Substitutions in a minibinder against a bacterial polyketide cyclase

The target is a bacterial polyketide cyclase: MPNVRLEENKQTVLAFYQAAINDKDHDAASKLLDHHYVQHNPRIADGLEGFREFVETLKADFPHLRAEVKRIFAEGDHVIAHVHGVRVPGGPETAIVDIFRLEEGRIAEHWDVMQQVPDEARNQNGMF

The starting binder is: QSEEFDPEKEREAYRLLREYEARDGPNGEYFLRIIDYYLDEYEKGKPEDIKPAIRVLERLLNGEGDDFLNMI

A model of the two together, with the target as the first chain:
């Protein structure tokens, strides 16, 4: 059932954002990661230990950080999410695209690109 | 809620803020909005928000601003 796997992969990624970013619960979030988790963001150390350090840093430096998934797509074993990040309520915003590869229902690999939402824009549509 | 207001940390946070403002470094307005939020919450009765204000200011003054912008 390919559509069931695609939906399950999307739900796993959504649960990951809630646990890792919004709840900042490294233990809960790590249960969604593959044992051999691979990180491609050059600011985050590799593996499960690197992930733990990242979550601890968010909790210490940006305890109010929230992520909201605006759009999410799945194809094959990959999930792509368009994410609105806000470090403090009413504060500066980040537009993020995350790419995940899942293996046997766990997140095995992560890439991202991101851009700060500027204060001024040439259109009125917003970035989300 | 279990934290107490700490005048020494308060003085340190505002000292670091003035130093950061004086440097006019890159990303200054971005991080000033975040620090302002922490200090506003502190003044509204959340004494624990003084800690991330100090931590972030210290890291920014140590040149780590680009790391924060590209980590989420």
């Amino acid at each position: 059932m390919p559509n069931v796997r695609l939906e399950e992969n999307k739900q796993t990624v959504l649960a990951f954002y809630q646990a890792a970013i919004n709840d900042k619960d490294h233990d809960a979030a790590s249960k969604l990661l593959d044992h051999h988790y691979v990180q491609h963001n050059p600011r985050i150390a590799d593996g499960l230990e690197g992930f733990r350090e990242f979550v601890e840093t968010l909790k210490a430096d940006f305890p109010h950080l929230r992520a909201e998934v605006k759009r999410i797509f799945a194809e094959g074993d990959h999930v792509i999410a368009h994410v609105h990040g806000v470090r403090v309520p009413g504060g500066p915003e980040t537009a993020i695209v995350d790419i995940f590869r899942l293996e046997e229902g766990r997140i095995a690999e992560h890439w991202d690109v991101m851009q700060q939402v500027p204060d001024e824009a040439r259109n009125q549509n917003g970035m989300f | 809620q279990s934290e107490e207001f700490d005048p020494e940390k308060e003085r340190e946070a505002y000292r670091l803020l003035r130093e950061y403002e004086a440097r006019d470094g890159p990303n200054g307005e971005y991080f000033l909005r975040i620090i302002d939020y922490y200090l506003d919450e502190y003044e509204k009765g959340k004494p624990e928000d003084i800690k991330p204000a100090i931590r972030v200011l210290e890291r920014l003054l140590n040149g780590e601003g680009d790391d924060f912008l590209n980590m989420i």

All structures and binding outcomes here are computed rather than measured.

The starting binder is the first template, meaning the best design so far, against which a new design is compared. The first design changes Y to L at position 30, D to K at position 49 and V to T at position 56. Binder Y30 hydrogen bonds to target R87 and rests against P92 and Q116, binder D49 hydrogen bonds to target H64, and binder V56 touches target D61 and F62. The result is a large predicted loss. No reliable complex is modelled, so the lost tyrosine hydroxyl and the charge reversal are only suspects.

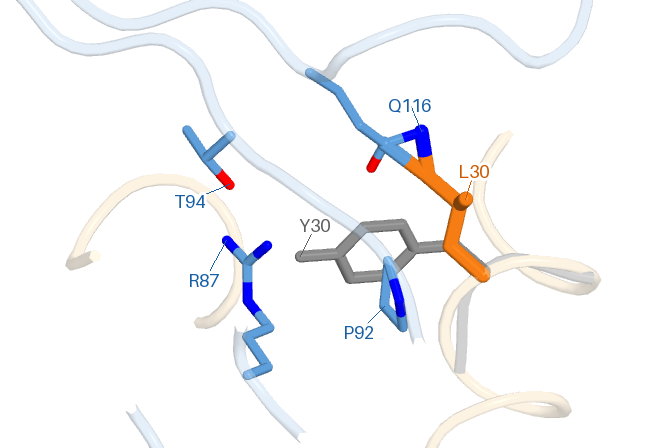
Y to L at binder position 30, with the old side chain gray, the new one orange and target R87, P92, T94 and Q116 blue. Throughout, dashed lines are the polar contacts of just the one model drawn; some don't hold up in repeat predictions, and the text doesn't count them.

The next design changes I to W at position 34, Y to F at position 38 and V to A at position 56. The isoleucine, on helix 2, lies against target F62, R87, V88 and P92. The tyrosine hydrogen bonds to the backbone of target D61, and the valine touches target D61 and F62. Together, the substitutions are predicted to impair binding severely. The binder's placement is uncertain, though phenylalanine cannot supply the tyrosine's hydrogen bond.

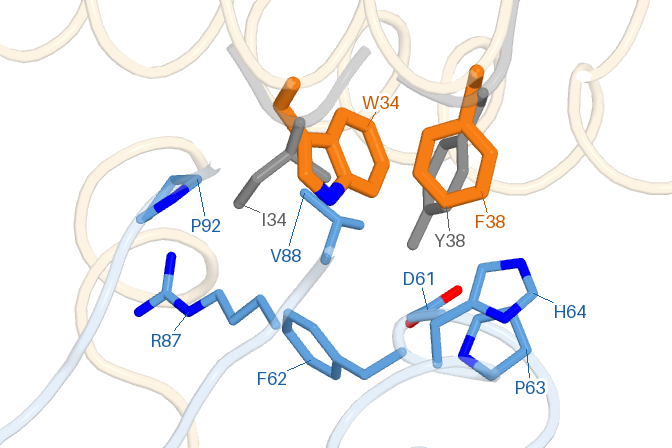
I to W at position 34 and Y to F at position 38, with target D61, F62, R87 and V88.

Another design combines I to Y at position 34, Y to G at position 38 and L to T at position 69. The isoleucine and tyrosine both touch target V88, while the leucine meets target Q116. The predicted loss is large, and no dependable pose emerges. Glycine removes an aromatic contact and may loosen helix 2, but its effect is not isolated.

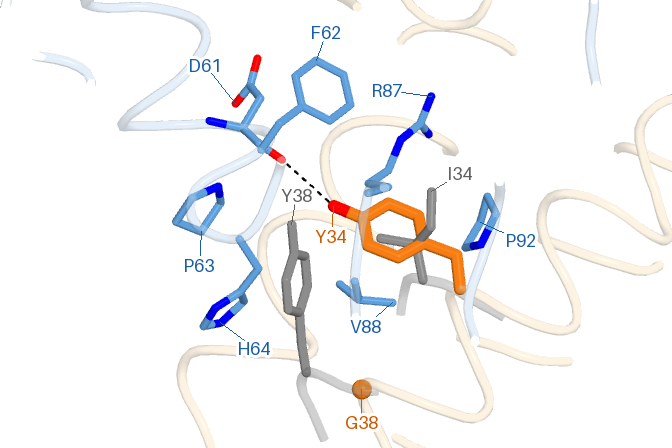
I to Y at position 34 and Y to G at position 38, with target D61, H64, V88 and P92.

Next come F to E at position 31, R to S at position 59 and D to F at position 67. Binder F31 has no steady target contact, while the arginine and aspartate form salt bridges with target D61 and R43, respectively. This design is predicted to impair binding. Its pose is unresolved, but removing both charged partners is a plausible cause.

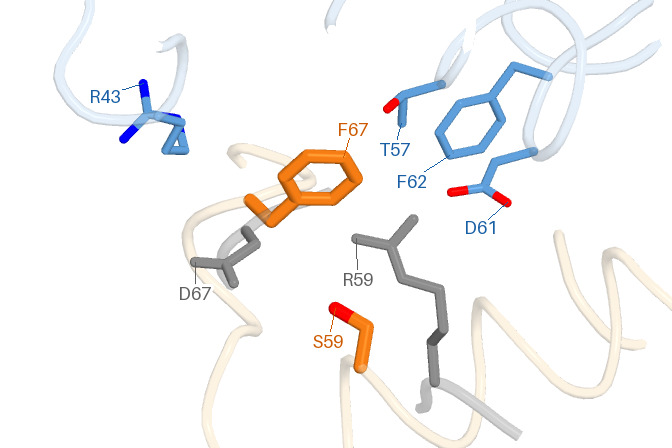
D to F at position 67 and R to S at position 59, with target R43 and D61.

A single substitution, I to D at position 34, replaces the side chain lying against target F62, R87, V88 and P92. Predicted binding is about the same, and the template stays. The aspartate still touches target R87 and P92 and forms a salt bridge with R87, while binder F68 loses its backbone hydrogen bond to that arginine. The new charge pair may offset the lost contacts.

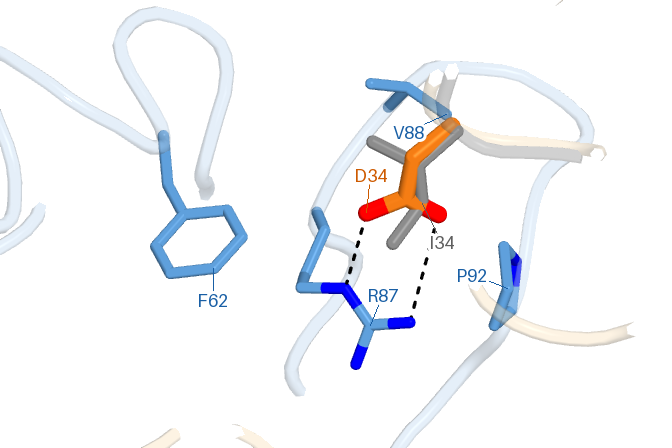
I to D at position 34, with target F62, R87, V88 and P92.

The following design changes R to L at position 33, V to Y at position 56 and I to Y at position 72. The arginine pairs with target D119, the valine touches target D61 and F62, and the terminal isoleucine sits among target L65, I96 and M114. A predicted loss follows. Without a trustworthy pose, the missing salt bridge cannot be separated from possible crowding by either tyrosine.

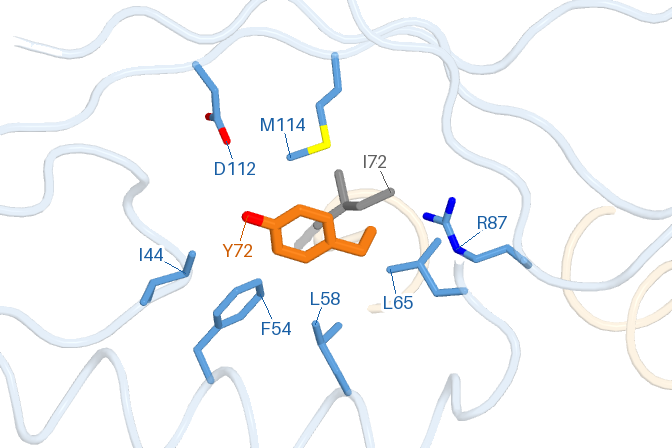
I to Y at position 72, with target F54, L65, R87 and M114.

On helix 4, F to M at position 68 replaces a residue that contacts target F62 and hydrogen bonds through its backbone to target R87. This is predicted to improve binding greatly, and the design becomes the template. Methionine keeps both interactions, and new packing appears between binder Y30 and target R87, binder F31 and target F62, and binder M71 and target I44. A flexible hydrophobic chain probably lets its neighbours settle closer than the rigid ring does.

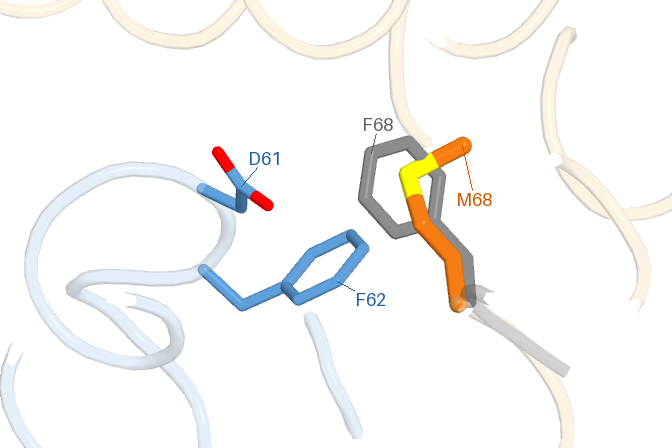
F to M at position 68, with target D61 and F62.

The new template receives R to K at position 33, I to F at position 34 and P to I at position 52. The arginine pairs with target D119, the isoleucine touches target F62, R87, V88 and P92, and the proline meets target P63. The outcome is a large predicted loss. Although charge and hydrophobic character are preserved, no convincing complex forms, hinting that shape matters at one or more of these sites.

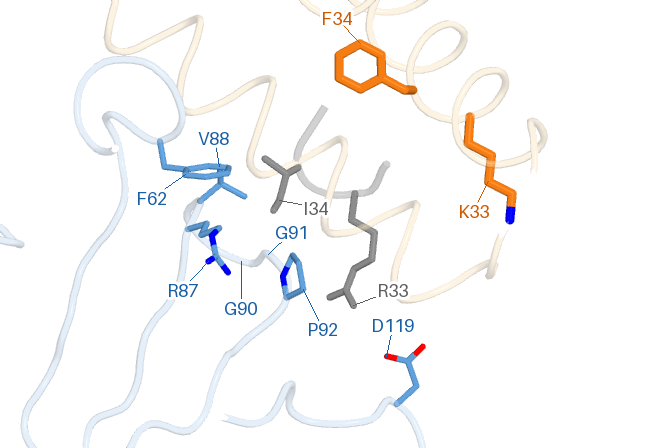
I to F at position 34 and R to K at position 33, laid onto the template's pose, with target R87, V88, P92 and D119.

D to P at position 67 exchanges the aspartate that pairs with target R43. This substitution is predicted to impair binding sharply. Proline only grazes target R43 and T57, and the interface shifts: binder D66 pairs with target R87, while binder F31 and M71 lose target F62 and I44, respectively. Both the missing charge and proline's constraint on the helix 4 backbone could contribute.

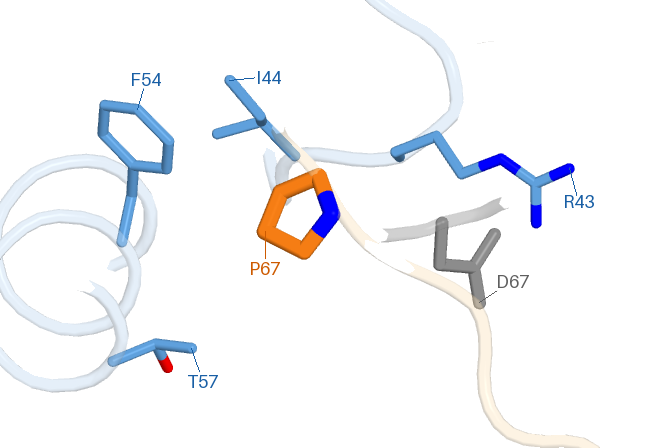
D to P at position 67, with the template laid onto the new pose beside target R43, I44, F54 and T57.

Y to Q at position 37 replaces a ring lying across target H64, V88 and P89. A large predicted loss results. Glutamine keeps contact with target V88 and hydrogen bonds to the backbone of P89, but no longer reaches H64. The broad ring apparently offers this loop more than the new hydrogen bond does.

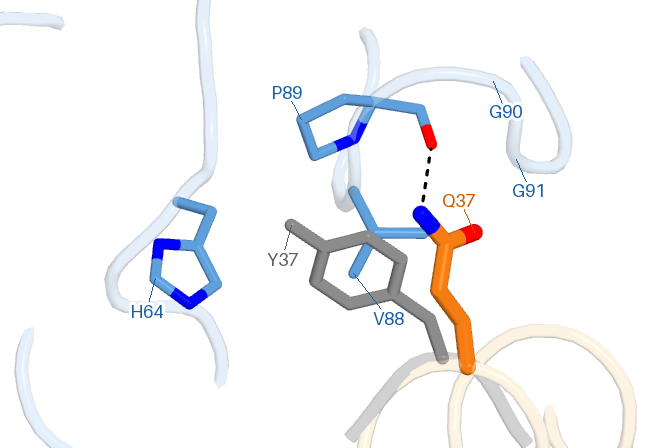
Y to Q at position 37, with target H64, V88 and P89.

The next design has F to W at position 31, R to K at position 59 and I to F at position 72. In the template, the phenylalanine touches target F62, the arginine pairs with target D61, and the isoleucine contacts target L65, I96 and M114. This gives a predicted gain, and all three substitutions carry forward. Tryptophan and lysine keep the same partners, while binder F72 touches target I21, L65, G85 and I96. Better filling of that hydrophobic pocket may help, though no substitution can be credited alone.

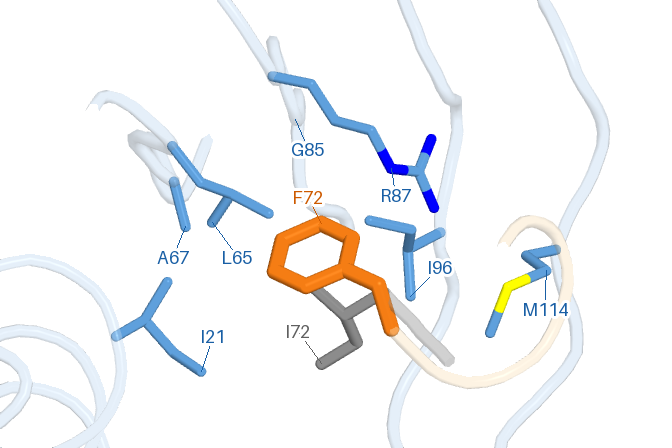
I to F at position 72, with target I21, L65, G85, I96 and M114.

Then come G to K at position 28, D to L at position 49 and N to Y at position 70. The glycine has no lasting target contact, the aspartate hydrogen bonds to target H64, and the asparagine's backbone bonds to target N41. The combination is predicted to improve binding and becomes the template. Lysine finds no steady partner, leucine rests against target H64, and tyrosine keeps the backbone bond while adding contact with target R43 and M114. Extra buried surface, or a steadier helix without glycine, could explain this.

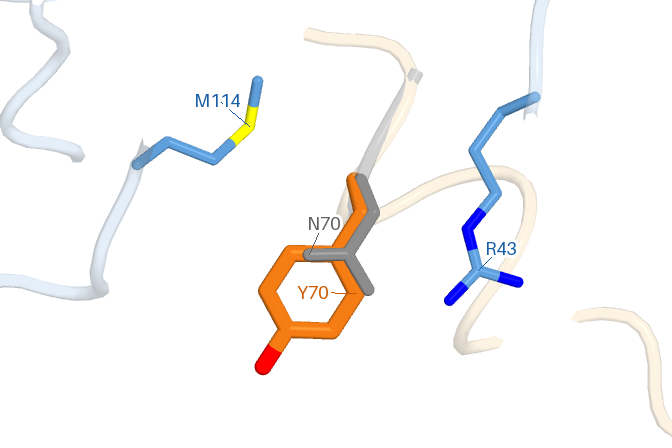
N to Y at position 70, with target R43 and M114.

M to R at position 71 alters a side chain touching target I44, F54 and T57. Predicted binding is essentially unchanged, so methionine stays. Arginine touches target R43, I44 and F54 and hydrogen bonds to the R43 backbone, but binder D67 loses its salt bridge. The arginine's long stem may stand in for methionine while the polar changes roughly cancel.

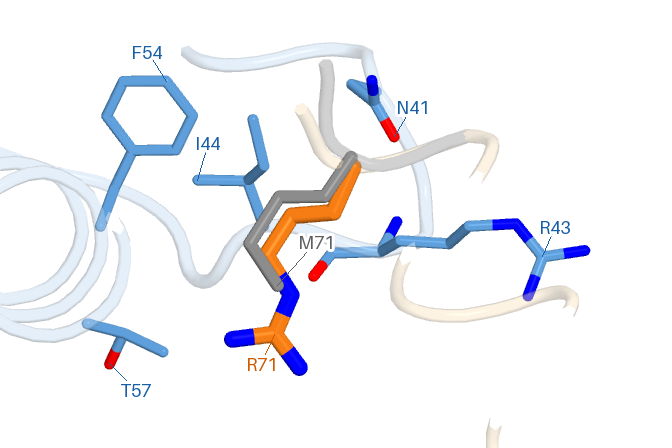
M to R at position 71, with target R43, I44, F54 and T57.

Another design makes I to T at position 34, L to A at position 49 and M to E at position 68. The isoleucine contacts target R87, V88 and P92, the leucine target H64, and the methionine target F62. The predicted loss is large. Threonine only brushes those partners, alanine has no steady contact, and glutamate leaves target F62 to skim M114 and Q116. Binder L69 and Y70 also lose their backbone bonds to the target, suggesting that a charge at this hydrophobic site may displace helix 4.

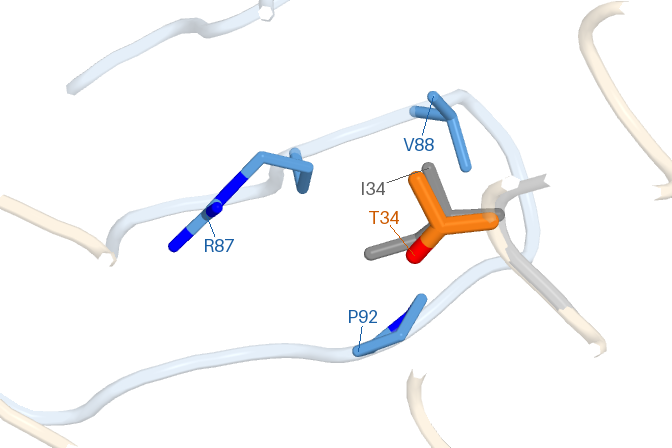
I to T at position 34, with target R87, V88 and P92.

I to W at position 34 now appears with P to D at position 52 and M to Q at position 71. The isoleucine meets target R87, V88 and P92, the proline target D61 and P63, and the methionine target I44, F54 and T57. These are predicted to impair binding heavily. The binder cannot be placed with confidence, so repulsion from target D61 and crowding by tryptophan remain guesses.

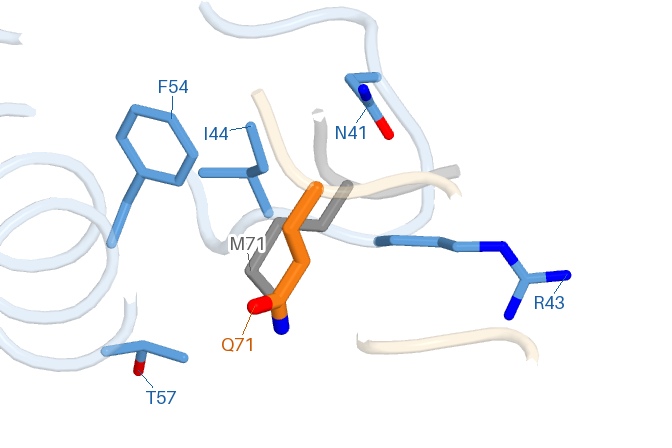
M to Q at position 71, with target I44, F54 and T57.

The next set is I to N at position 34, Y to D at position 37 and L to Y at position 69. The isoleucine and tyrosine cover the target loop around V88, and the leucine touches target Q116. This brings a large predicted loss. Asparagine makes only faint contact and aspartate loses target H64 and P89, although the new tyrosine hydrogen bonds to target Q116. Those bonds seem unable to repay the lost packing, consistent with the earlier glutamine at position 37.

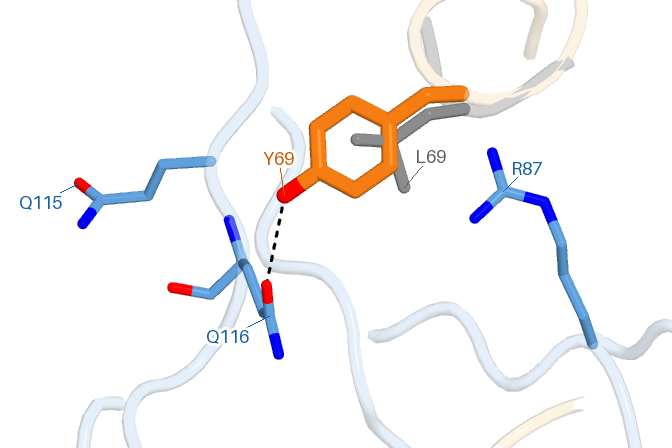
L to Y at position 69, with target R87, Q115 and Q116.

A further design changes N to A at position 27, Y to K at position 37 and Y to A at position 70. The asparagine hydrogen bonds to target Q116, binder Y37 covers target H64, V88 and P89, and binder Y70 touches target R43 and M114. It is predicted to impair binding. Position 27 loses its bond, lysine reaches only target V88, and position 70 retains just its backbone bond to target N41. Any of these reductions could contribute.

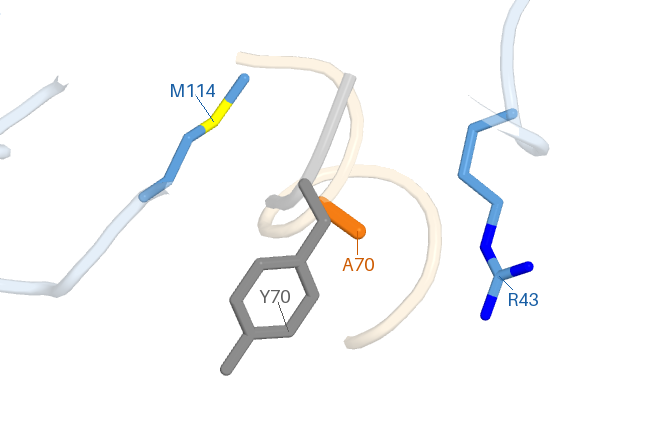
Y to A at position 70, with target R43 and M114.

Y to K at position 30 comes with I to V at position 34 and L to H at position 69. The old residues all engage target R87, through a hydrogen bond, packing and a backbone bond, respectively. The result is a predicted loss. Lysine pairs with target D119, valine keeps target V88 and P92, and histidine hydrogen bonds to target Q116. None of the three retains target R87, which may outweigh the new polar contacts.

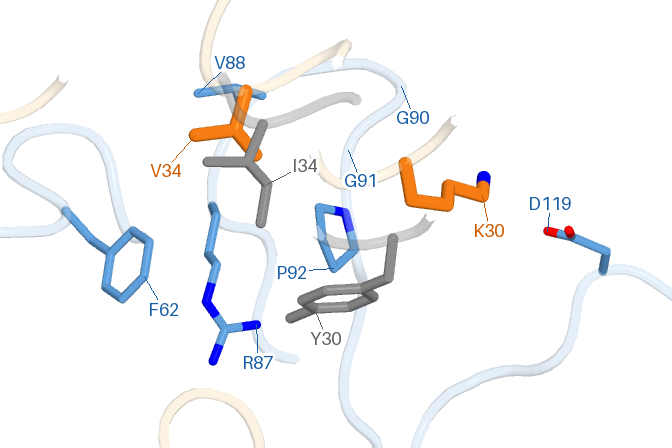
Y to K at position 30 and I to V at position 34, with target R87, V88, P92 and D119.

Another design carries R to N at position 33, M to G at position 68 and F to L at position 72. The arginine touches target P92, the methionine target F62, and the phenylalanine target I21, F54, L65, A67 and I96. These substitutions are predicted to impair binding greatly. Asparagine keeps target P92, but glycine loses target F62, leucine reaches only target F54 and M114, and binder Y70 loses its bond to target N41. The smaller residues probably anchor the binder's C-terminal end poorly.

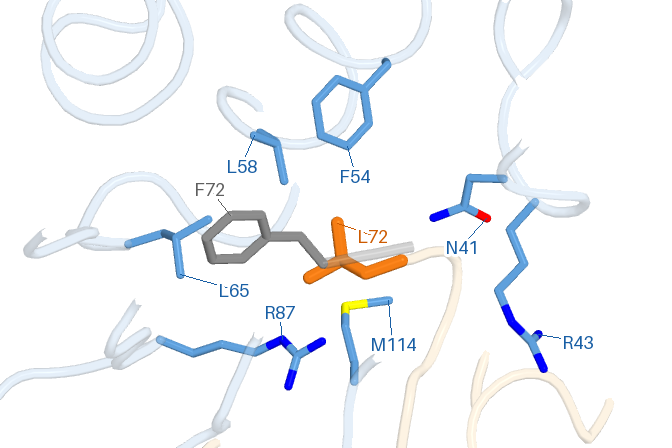
F to L at position 72, with target F54, L65, R87 and M114.

The best design overall, a large predicted gain over the start with a confidently modelled interface, carries binder K28, W31, L49, K59, M68, Y70 and F72: QSEEFDPEKEREAYRLLREYEARDGPNKEYWLRIIDYYLDEYEKGKPELIKPAIRVLEKLLNGEGDDMLYMF

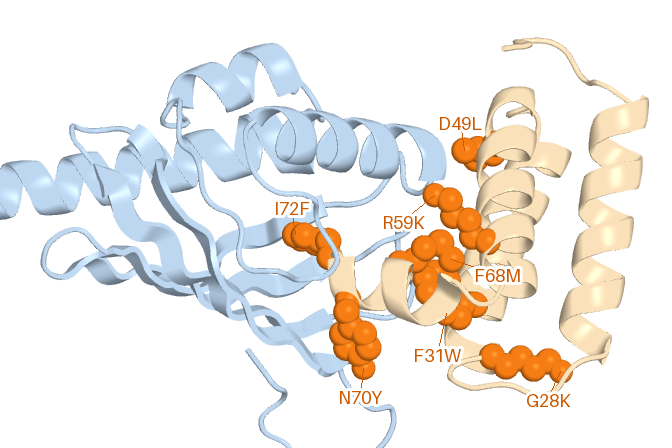
The final complex, with the target pale blue, the binder pale orange and side chains that differ from the start as orange spheres.

The predictions favor a hydrophobic C-terminal anchor. The clearest preference is flexible methionine at binder position 68, against target F62. Tyrosine at 70 beside target R43 and M114, and phenylalanine at 72 in the pocket around target L65 and I96, are supported only as parts of combinations. Position 71 accepts the long chain of either methionine or arginine, and the backbone of this stretch hydrogen bonds to target N41 and R87.

Elsewhere, the favored designs keep tyrosine at 37 across target H64, V88 and P89, and aspartate at 67 facing target R43, both backed by single substitutions. With less direct support, they keep hydrogen-bonding tyrosines at 30 and 38, valine at 56 and a positive charge at 59 beside target D61. Position 34 holds isoleucine but tolerates aspartate in the starting binder. The predictions argue against proline at 67 and removing the ring at 37 and, from combined substitutions only, against aromatics at 34 and glycine or glutamate at 68.